# Mutations at the interface of a nanobody and a MarR family regulator

The target was a MarR family transcriptional regulator from Chloroflexota.

Target sequence: MARPDFFDVRQCVCAALRHADRAITQTYDEILAPSGLHITQFTLLAGLAQAAPISINRLAELMGMDRTTLTRNLGPLRQQGWVRVEEGEDHRVRVVTLTEEGKQVLAQAMPFWQQAQKQMIQQLGLEHVEALLAELSTAVESRH

Starting nanobody, numbered sequentially along the chain: EVQLVESGGGLVQAGGSLRLSCVASGITISGRLMAWYRQPPGNERDWVATIFDGVTVYADSVKGRFTVSRDNAKNTLYLQMNSLEPEDTATYYCWDFKHNIWGQGTLVTVSS

In silico complex, binder last:
Amino acid sequence: MARPDFFDVRQCVCAALRHADRAITQTYDEILAPSGLHITQFTLLAGLAQAAPISINRLAELMGMDRTTLTRNLGPLRQQGWVRVEEGEDHRVRVVTLTEEGKQVLAQAMPFWQQAQKQMIQQLGLEHVEALLAELSTAVESRH
Amino acid sequence: EVQLVESGGGLVQAGGSLRLSCVASGITISGRLMAWYRQPPGNERDWVATIFDGVTVYADSVKGRFTVSRDNAKNTLYLQMNSLEPEDTATYYCWDFKHNIWGQGTLVTVSS
Repeated sequence: MARPDFFDVRQCVCAALRHADRAITQTYDEILAPSGLHITQFTLLAGLAQAAPISINRLAELMGMDRTTLTRNLGPLRQQGWVRVEEGEDHRVRVVTLTEEGKQVLAQAMPFWQQAQKQMIQQLGLEHVEALLAELSTAVESRH
Repeated sequence: EVQLVESGGGLVQAGGSLRLSCVASGITISGRLMAWYRQPPGNERDWVATIFDGVTVYADSVKGRFTVSRDNAKNTLYLQMNSLEPEDTATYYCWDFKHNIWGQGTLVTVSS
């Protein structure tokens, strides 16, 4: 196989990741549509199901987001009544929890998310999906 | 170590009832997101019902016939199955979201 030409603009790693992110996000959002969630909302609610109650700072670390991006993404979830953000015992700390409605929407979305995961496996093959996830994890870890 | 063990499967006539149990060890099931899935013979695993704290959600195919519940004192998740149909024939699995742990399954066969 020919090696990529790193001076060829079509071999930009960042652009390739952004294109893949947009395409995969669109696919997941379409499959999740009957649940009323976008994939980014599903991922936040799932993270909260794993870790709530949790501070905003800790949730941002868990989700790989900066605090400002996380706060913007939480806004619609708060507006829908799916999460609460309240002061902790330390008034400078904001704590995020799932509401009963948030638990219900996540529970309803779970089978659609599993359908999306299965579709990725069917389209790419299990071995390729596993390799992709490993390479993406490596890319994230290399930022030090 | 986290384990989930299903039991209560068997052969039942159409219209009958069964109660499945999923006993957990290594975790406390109170408040957790857990689910029942089923795999009909020769088919893929299908979602049946989810419980998350006091919230329950059911697949359309089982609404009104199946009830998921849990007994925190016994650390056990239940699936009460009423008005069983031959299409309910499957191996039933319980699943824990947090650890992504499945039980080994219990077979339910519904005869006409």

All structures and binding outcomes here were predicted by computation, and none was measured.

## CDR2 and the neighboring CDR3 contacts

In trial 1, D to H at binder position 53 was predicted to be strongly unfavorable for binding. In the starting design, D53 of CDR2 formed a salt bridge with target K103, despite lying near the like-charged target E100. The variant could not be placed reliably, which suggested that the bridge outweighed any repulsion.

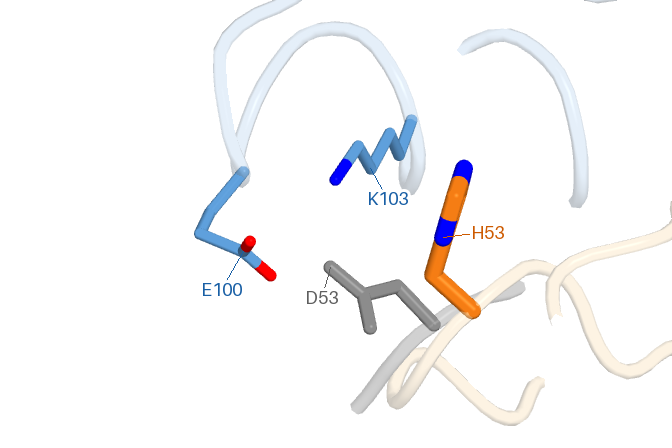
D to H at position 53 near target E100 and K103, with the old side chain gray, the new one orange and target residues blue. Dashes in these pictures mark polar contacts in a single prediction; the text goes by what most predictions agree on, which may be fewer bonds.

Trial 2 combined F to Q at position 52 with K to H at position 98, and predicted affinity fell far below that of the parent, the best design so far. Binder F52 had rested against target A49, L98 and K103, and binder K98 against target Q50. No dependable complex emerged. Polar glutamine may have suited the largely nonpolar site poorly, although neither mutation was tested alone.

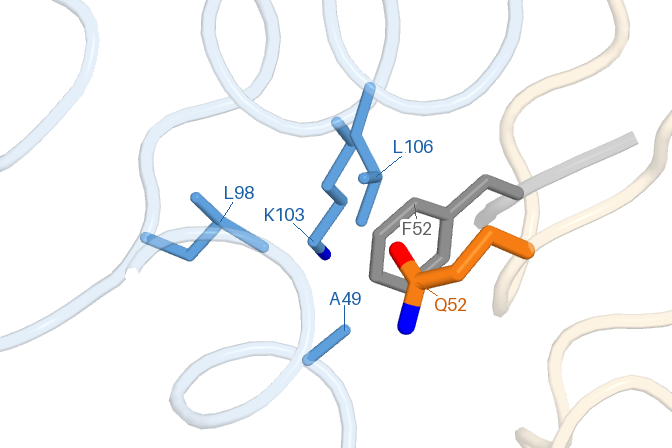
F to Q at position 52, with target A49, L98, K103 and L106.

Trial 3, with F to L at position 52, V to I at position 57 and W to Y at position 95, was a predicted regression from the parent. L52 lost target L98, while I57 kept target A107 and Q108. Binder Y95 gained a hydrogen bond to target Q114 as binder Y37 lost its own, and binder F97 exchanged target Q50 for F42 and W113. These mixed changes singled out no cause.

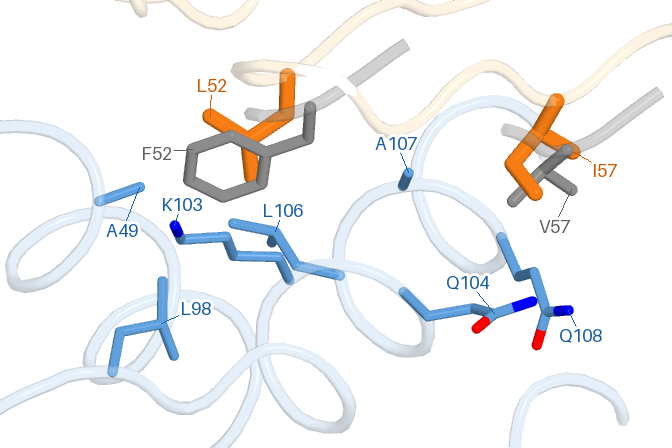
F to L at position 52 and V to I at position 57, with target A49, L98, K103, A107 and Q108.

As far as predicted binding went, trial 4 (T to W at position 50, F to D at position 52 and V to T at position 57) was highly detrimental. The original side chains had covered target A49, L98, K103, A107 and Q108, and the variant's placement was uncertain. Added bulk, charge or polarity could each have disturbed this packing.

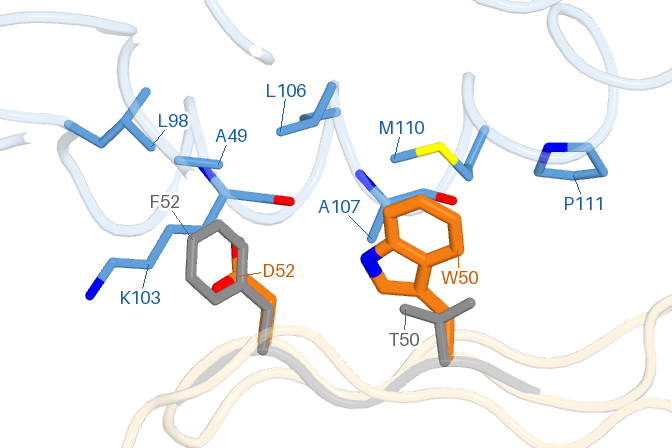
T to W at position 50 and F to D at position 52, overlaid on the parent's pose near target A49, K103, A107 and M110.

In trial 5, T to D at position 50 was computed to be unfavorable for binding. Both side chains touched target A107, so the contacts alone did not explain the decline. A carboxylate beside alanine may have shed water without gaining a polar partner.

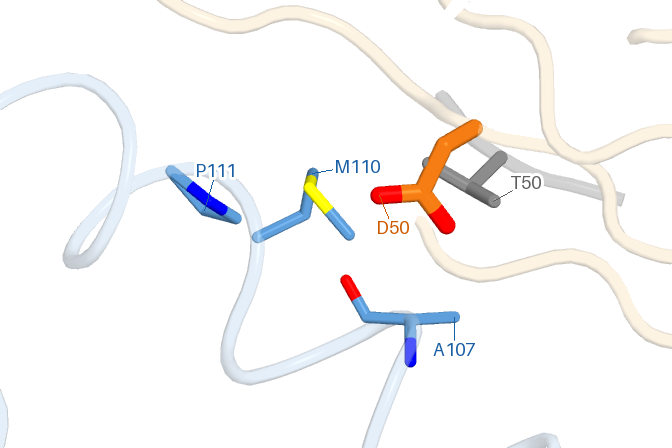
T to D at position 50, with target A107, M110 and P111.

## CDR3 position 97 and the adjacent loops

Trial 6 changed F to P at position 97, and predicted affinity increased relative to the parent. F97 had touched target A46, A49, Q50 and M110, whereas proline kept only M110. Binder F52 gained target L106 and binder W95 gained target W113, although binder Y37 lost its hydrogen bond to target Q114. The smaller, more rigid residue may have let its neighbors settle closer. This variant became the parent.

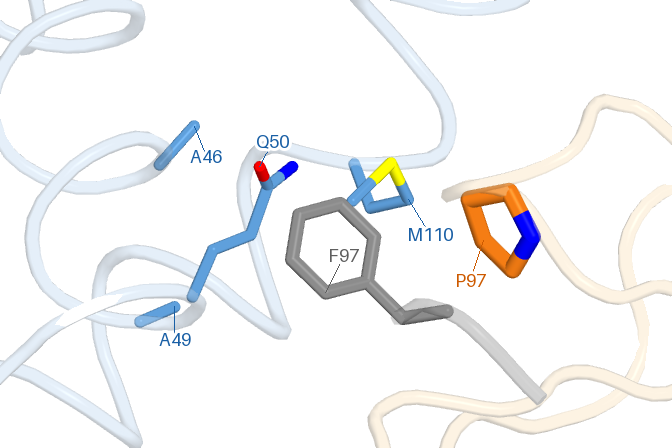
F to P at position 97, with target A46, A49, Q50 and M110.

Trial 7, pairing F to W at position 52 with P to M at position 97, was a large predicted regression. F52 had contacted target A49, L98, K103 and L106, and P97 had met target M110. The variant had no well-defined binding mode. Both replacements were larger, so crowding was possible, as was a loss of loop rigidity.

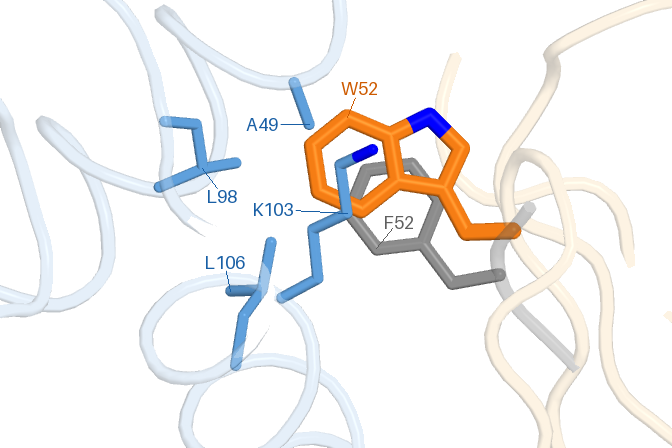
F to W at position 52, with target A49, L98, K103 and L106.

For modelled binding, T to W at position 50 with F to I at position 52 was severely detrimental in trial 8. Position 50 moved from target A107 to M110, and I52 traded target A49 and L98 for A107 and M110. The whole binder shifted, perhaps to accommodate tryptophan. Its D46 replaced E44 in a salt bridge with target K118, and its W95 lost target M110.

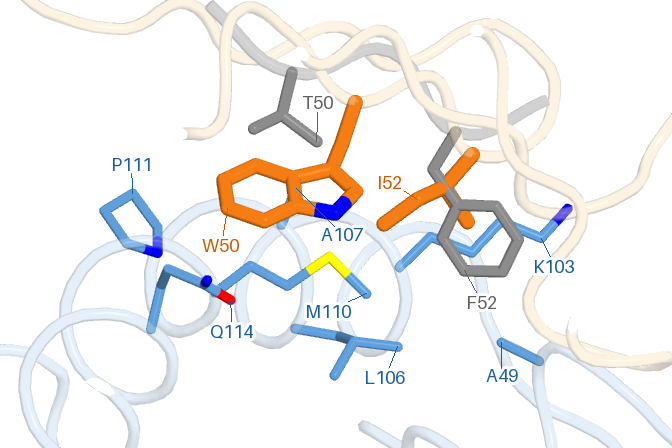
T to W at position 50 and F to I at position 52, with target A49, K103, L106, A107 and M110.

In trial 9, L to I at position 33 with D to L at position 53 was predicted to be very unfavorable. L33 of CDR1 had lain against target L106 and M110, and no trustworthy arrangement was found for the variant. Leucine at position 53 could not form the salt bridge to target K103, a plausible cause given trial 1, although I33 may have contributed.

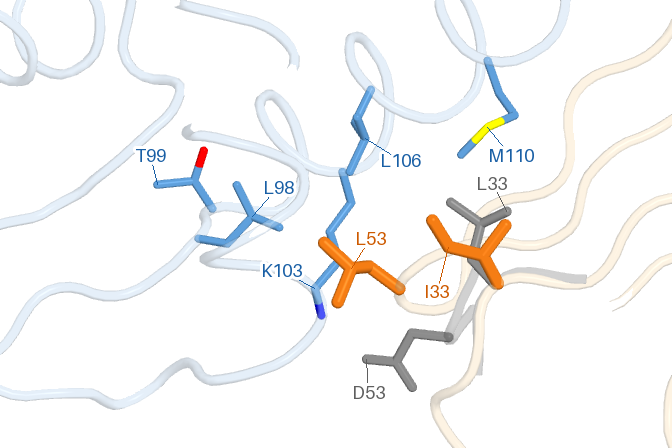
L to I at position 33 and D to L at position 53, overlaid on the parent's pose near target K103, L106 and M110.

## Contacts around target Q50 and K103

Trial 10 introduced F to L at position 52 and K to R at position 98, and computed affinity rose above the parent's. L52 kept target A49, K103 and L106 but lost target L98. Binder R98 lay against target Q50, which the parent's lysine had only grazed. Arginine's longer reach may have helped, but its effect was not isolated. Both mutations were carried forward.

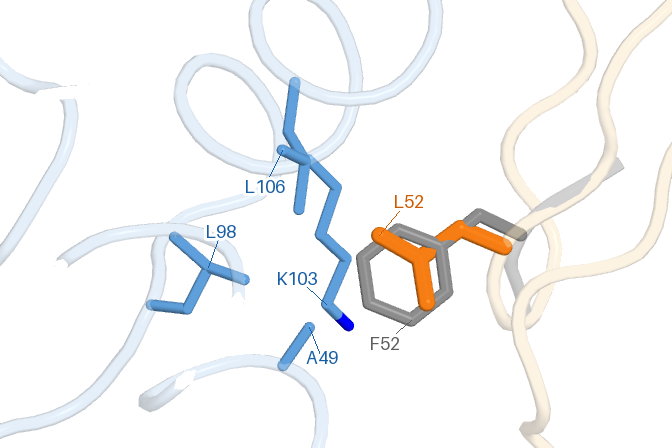
F to L at position 52, with target A49, L98, K103 and L106.

Trial 11, with V to Q at position 57 and R to N at position 98, was a steep predicted regression from the new parent. Q57 retained target A107 and Q108, while the short N98 scarcely reached target Q50. Either that weakened contact or the polar replacement of valine could have been responsible.

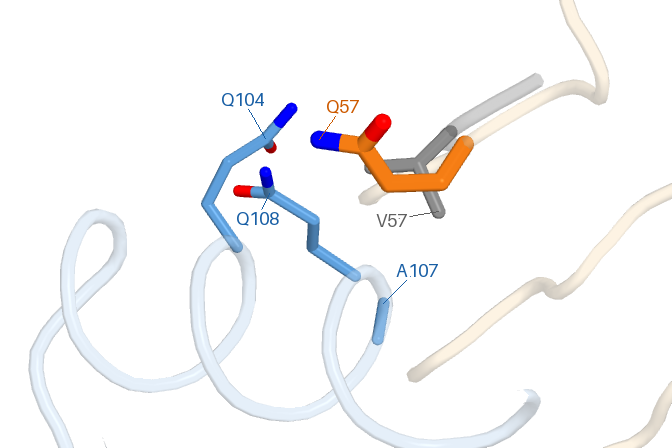
V to Q at position 57, with target Q104, A107 and Q108.

In terms of expected binding, trial 12 (L to M at position 33 and D to G at position 53) was highly detrimental. The variant could not be positioned with confidence, leaving it unclear whether methionine could preserve leucine's contacts with target L106 and M110. Glycine removed the charge that paired with target K103 and may also have loosened CDR2.

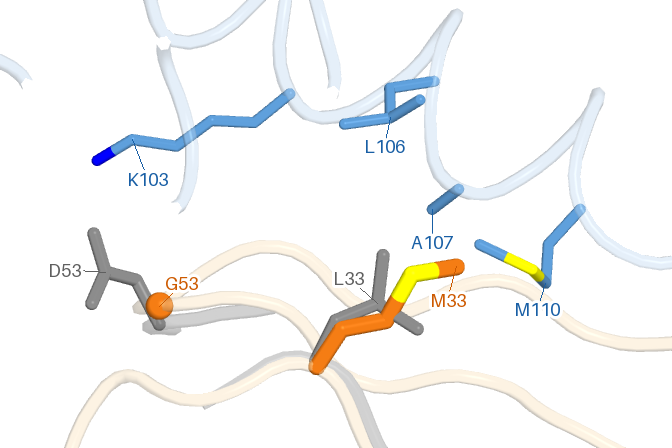
L to M at position 33 and D to G at position 53, overlaid on the parent's pose near target K103, L106 and M110.

In trial 13, P to N at position 97 with R to S at position 98 was predicted to be strongly unfavorable. The parent's residues had touched target M110 and Q50, respectively, and the variant gave no reliable complex. Two small polar residues probably offered less packing surface and a more flexible CDR3.

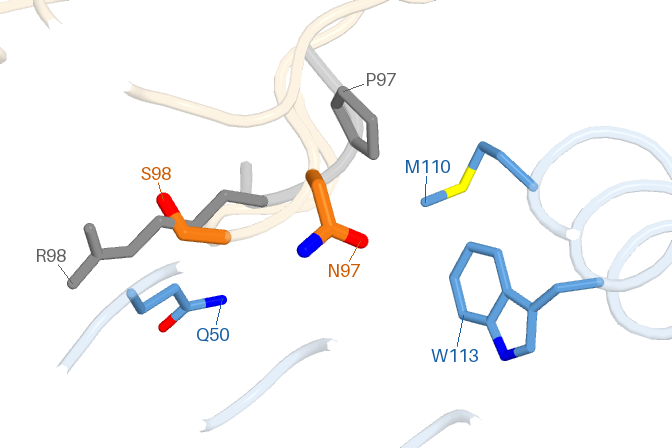
P to N at position 97 and R to S at position 98, with target Q50, M110 and W113.

Trial 14 changed D to Y at position 53, and predicted affinity dropped sharply relative to the parent. The bound orientation was again uncertain. Like histidine, tyrosine offered a ring but no negative charge, supporting the inference that target K103 needed an acidic partner.

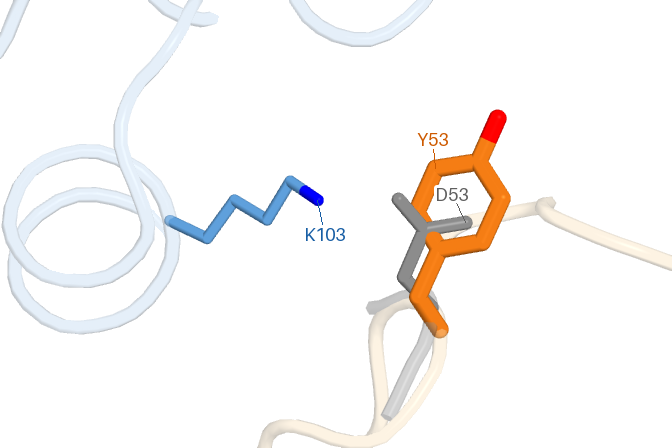
D to Y at position 53, overlaid on the parent's pose beside target K103.

## The loop periphery and the nonpolar center

Trial 15, combining S to D at position 30, P to F at position 97 and H to E at position 99, was a predicted improvement on the parent. Where P97 had touched target M110, the restored phenylalanine met target F42, A46 and W113, and binder Y37 picked up target M110. Positions 30 and 99 made no persistent target contact before or after. Aromatic packing may have helped, but proline had been preferred in trial 6, so any benefit of F97 apparently depended on the surrounding sequence. All three mutations were carried forward.

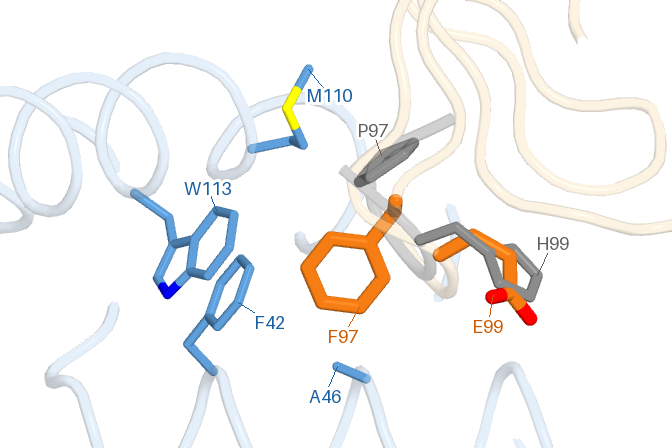
P to F at position 97 and H to E at position 99, with target F42, A46, M110 and W113.

As far as predicted binding went, trial 16 (L to P at position 33, L to V at position 52 and V to S at position 57) was detrimental. P33 lost target L106, V52 traded target A49 for A107, and S57 kept valine's partners. Binder Y37 and W95 lost target M110 as binder F97 gained it. Together, the smaller side chains probably covered the nonpolar surface less completely.

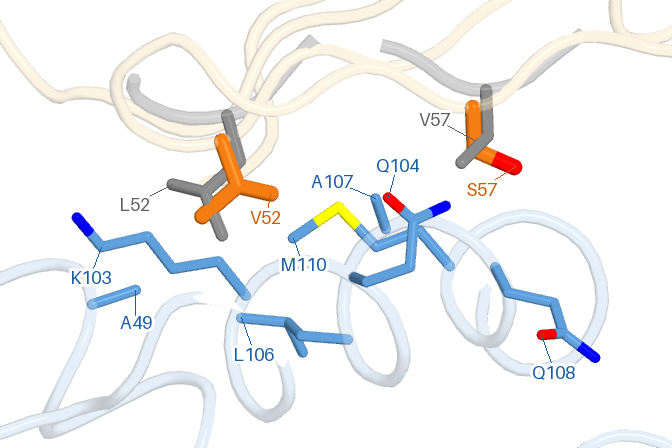
L to V at position 52 and V to S at position 57, with target A49, K103, L106, A107 and Q108.

In trial 17, L to A at position 52 was computed to be unfavorable for binding. Leucine had fitted against target A49, K103 and L106, whereas alanine only brushed K103 and A107. Contact with target M110 also passed from binder Y37 to F97. A methyl group appeared too small to fill this site.

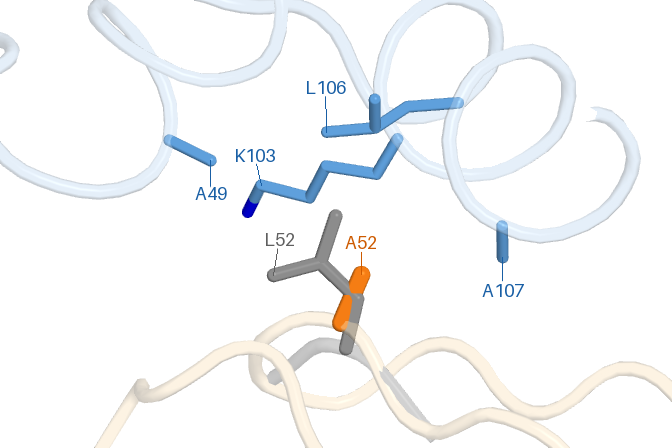
L to A at position 52, with target A49, K103, L106 and A107.

## The whole interface

The best design came from trial 15 and was predicted to bind far better than the start. It carried S to D at position 30, F to L at position 52, K to R at position 98 and H to E at position 99, with position 97 back to phenylalanine.

Final nanobody: EVQLVESGGGLVQAGGSLRLSCVASGITIDGRLMAWYRQPPGNERDWVATILDGVTVYADSVKGRFTVSRDNAKNTLYLQMNSLEPEDTATYYCWDFRENIWGQGTLVTVSS

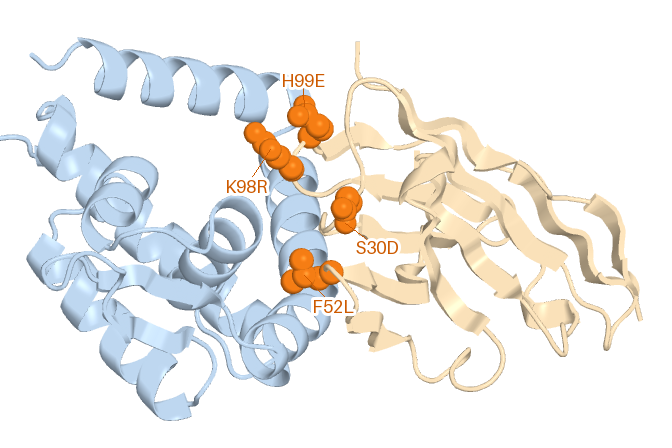
The final complex, with the target pale blue, the binder pale orange and side chains that differ from the start as orange spheres.

The predictions favored a binder that covered the target's helical face from L106 to Q114 with mostly nonpolar and aromatic side chains, supplied by L33, Y37, W47, T50, V57 and W95. Position 52 suited leucine or phenylalanine against target A49, K103 and L106. Position 97 suited proline or phenylalanine according to context, the latter reaching target F42, A46 and W113.

Around this center, the clearest predicted preference was for aspartate at position 53, paired with target K103. The best design also had binder R98 hydrogen-bonded to target Q50 and binder E44 bridged to target K118, although position 44 was never varied.

The predictions argued against removing the charge at position 53, placing aspartate at position 50 or shrinking position 52 to alanine. Less certainly, because they appeared only in combinations, tryptophan at position 50 or 52, polar residues at position 52 or 57, replacements of L33 and short side chains at position 98 were also disfavored.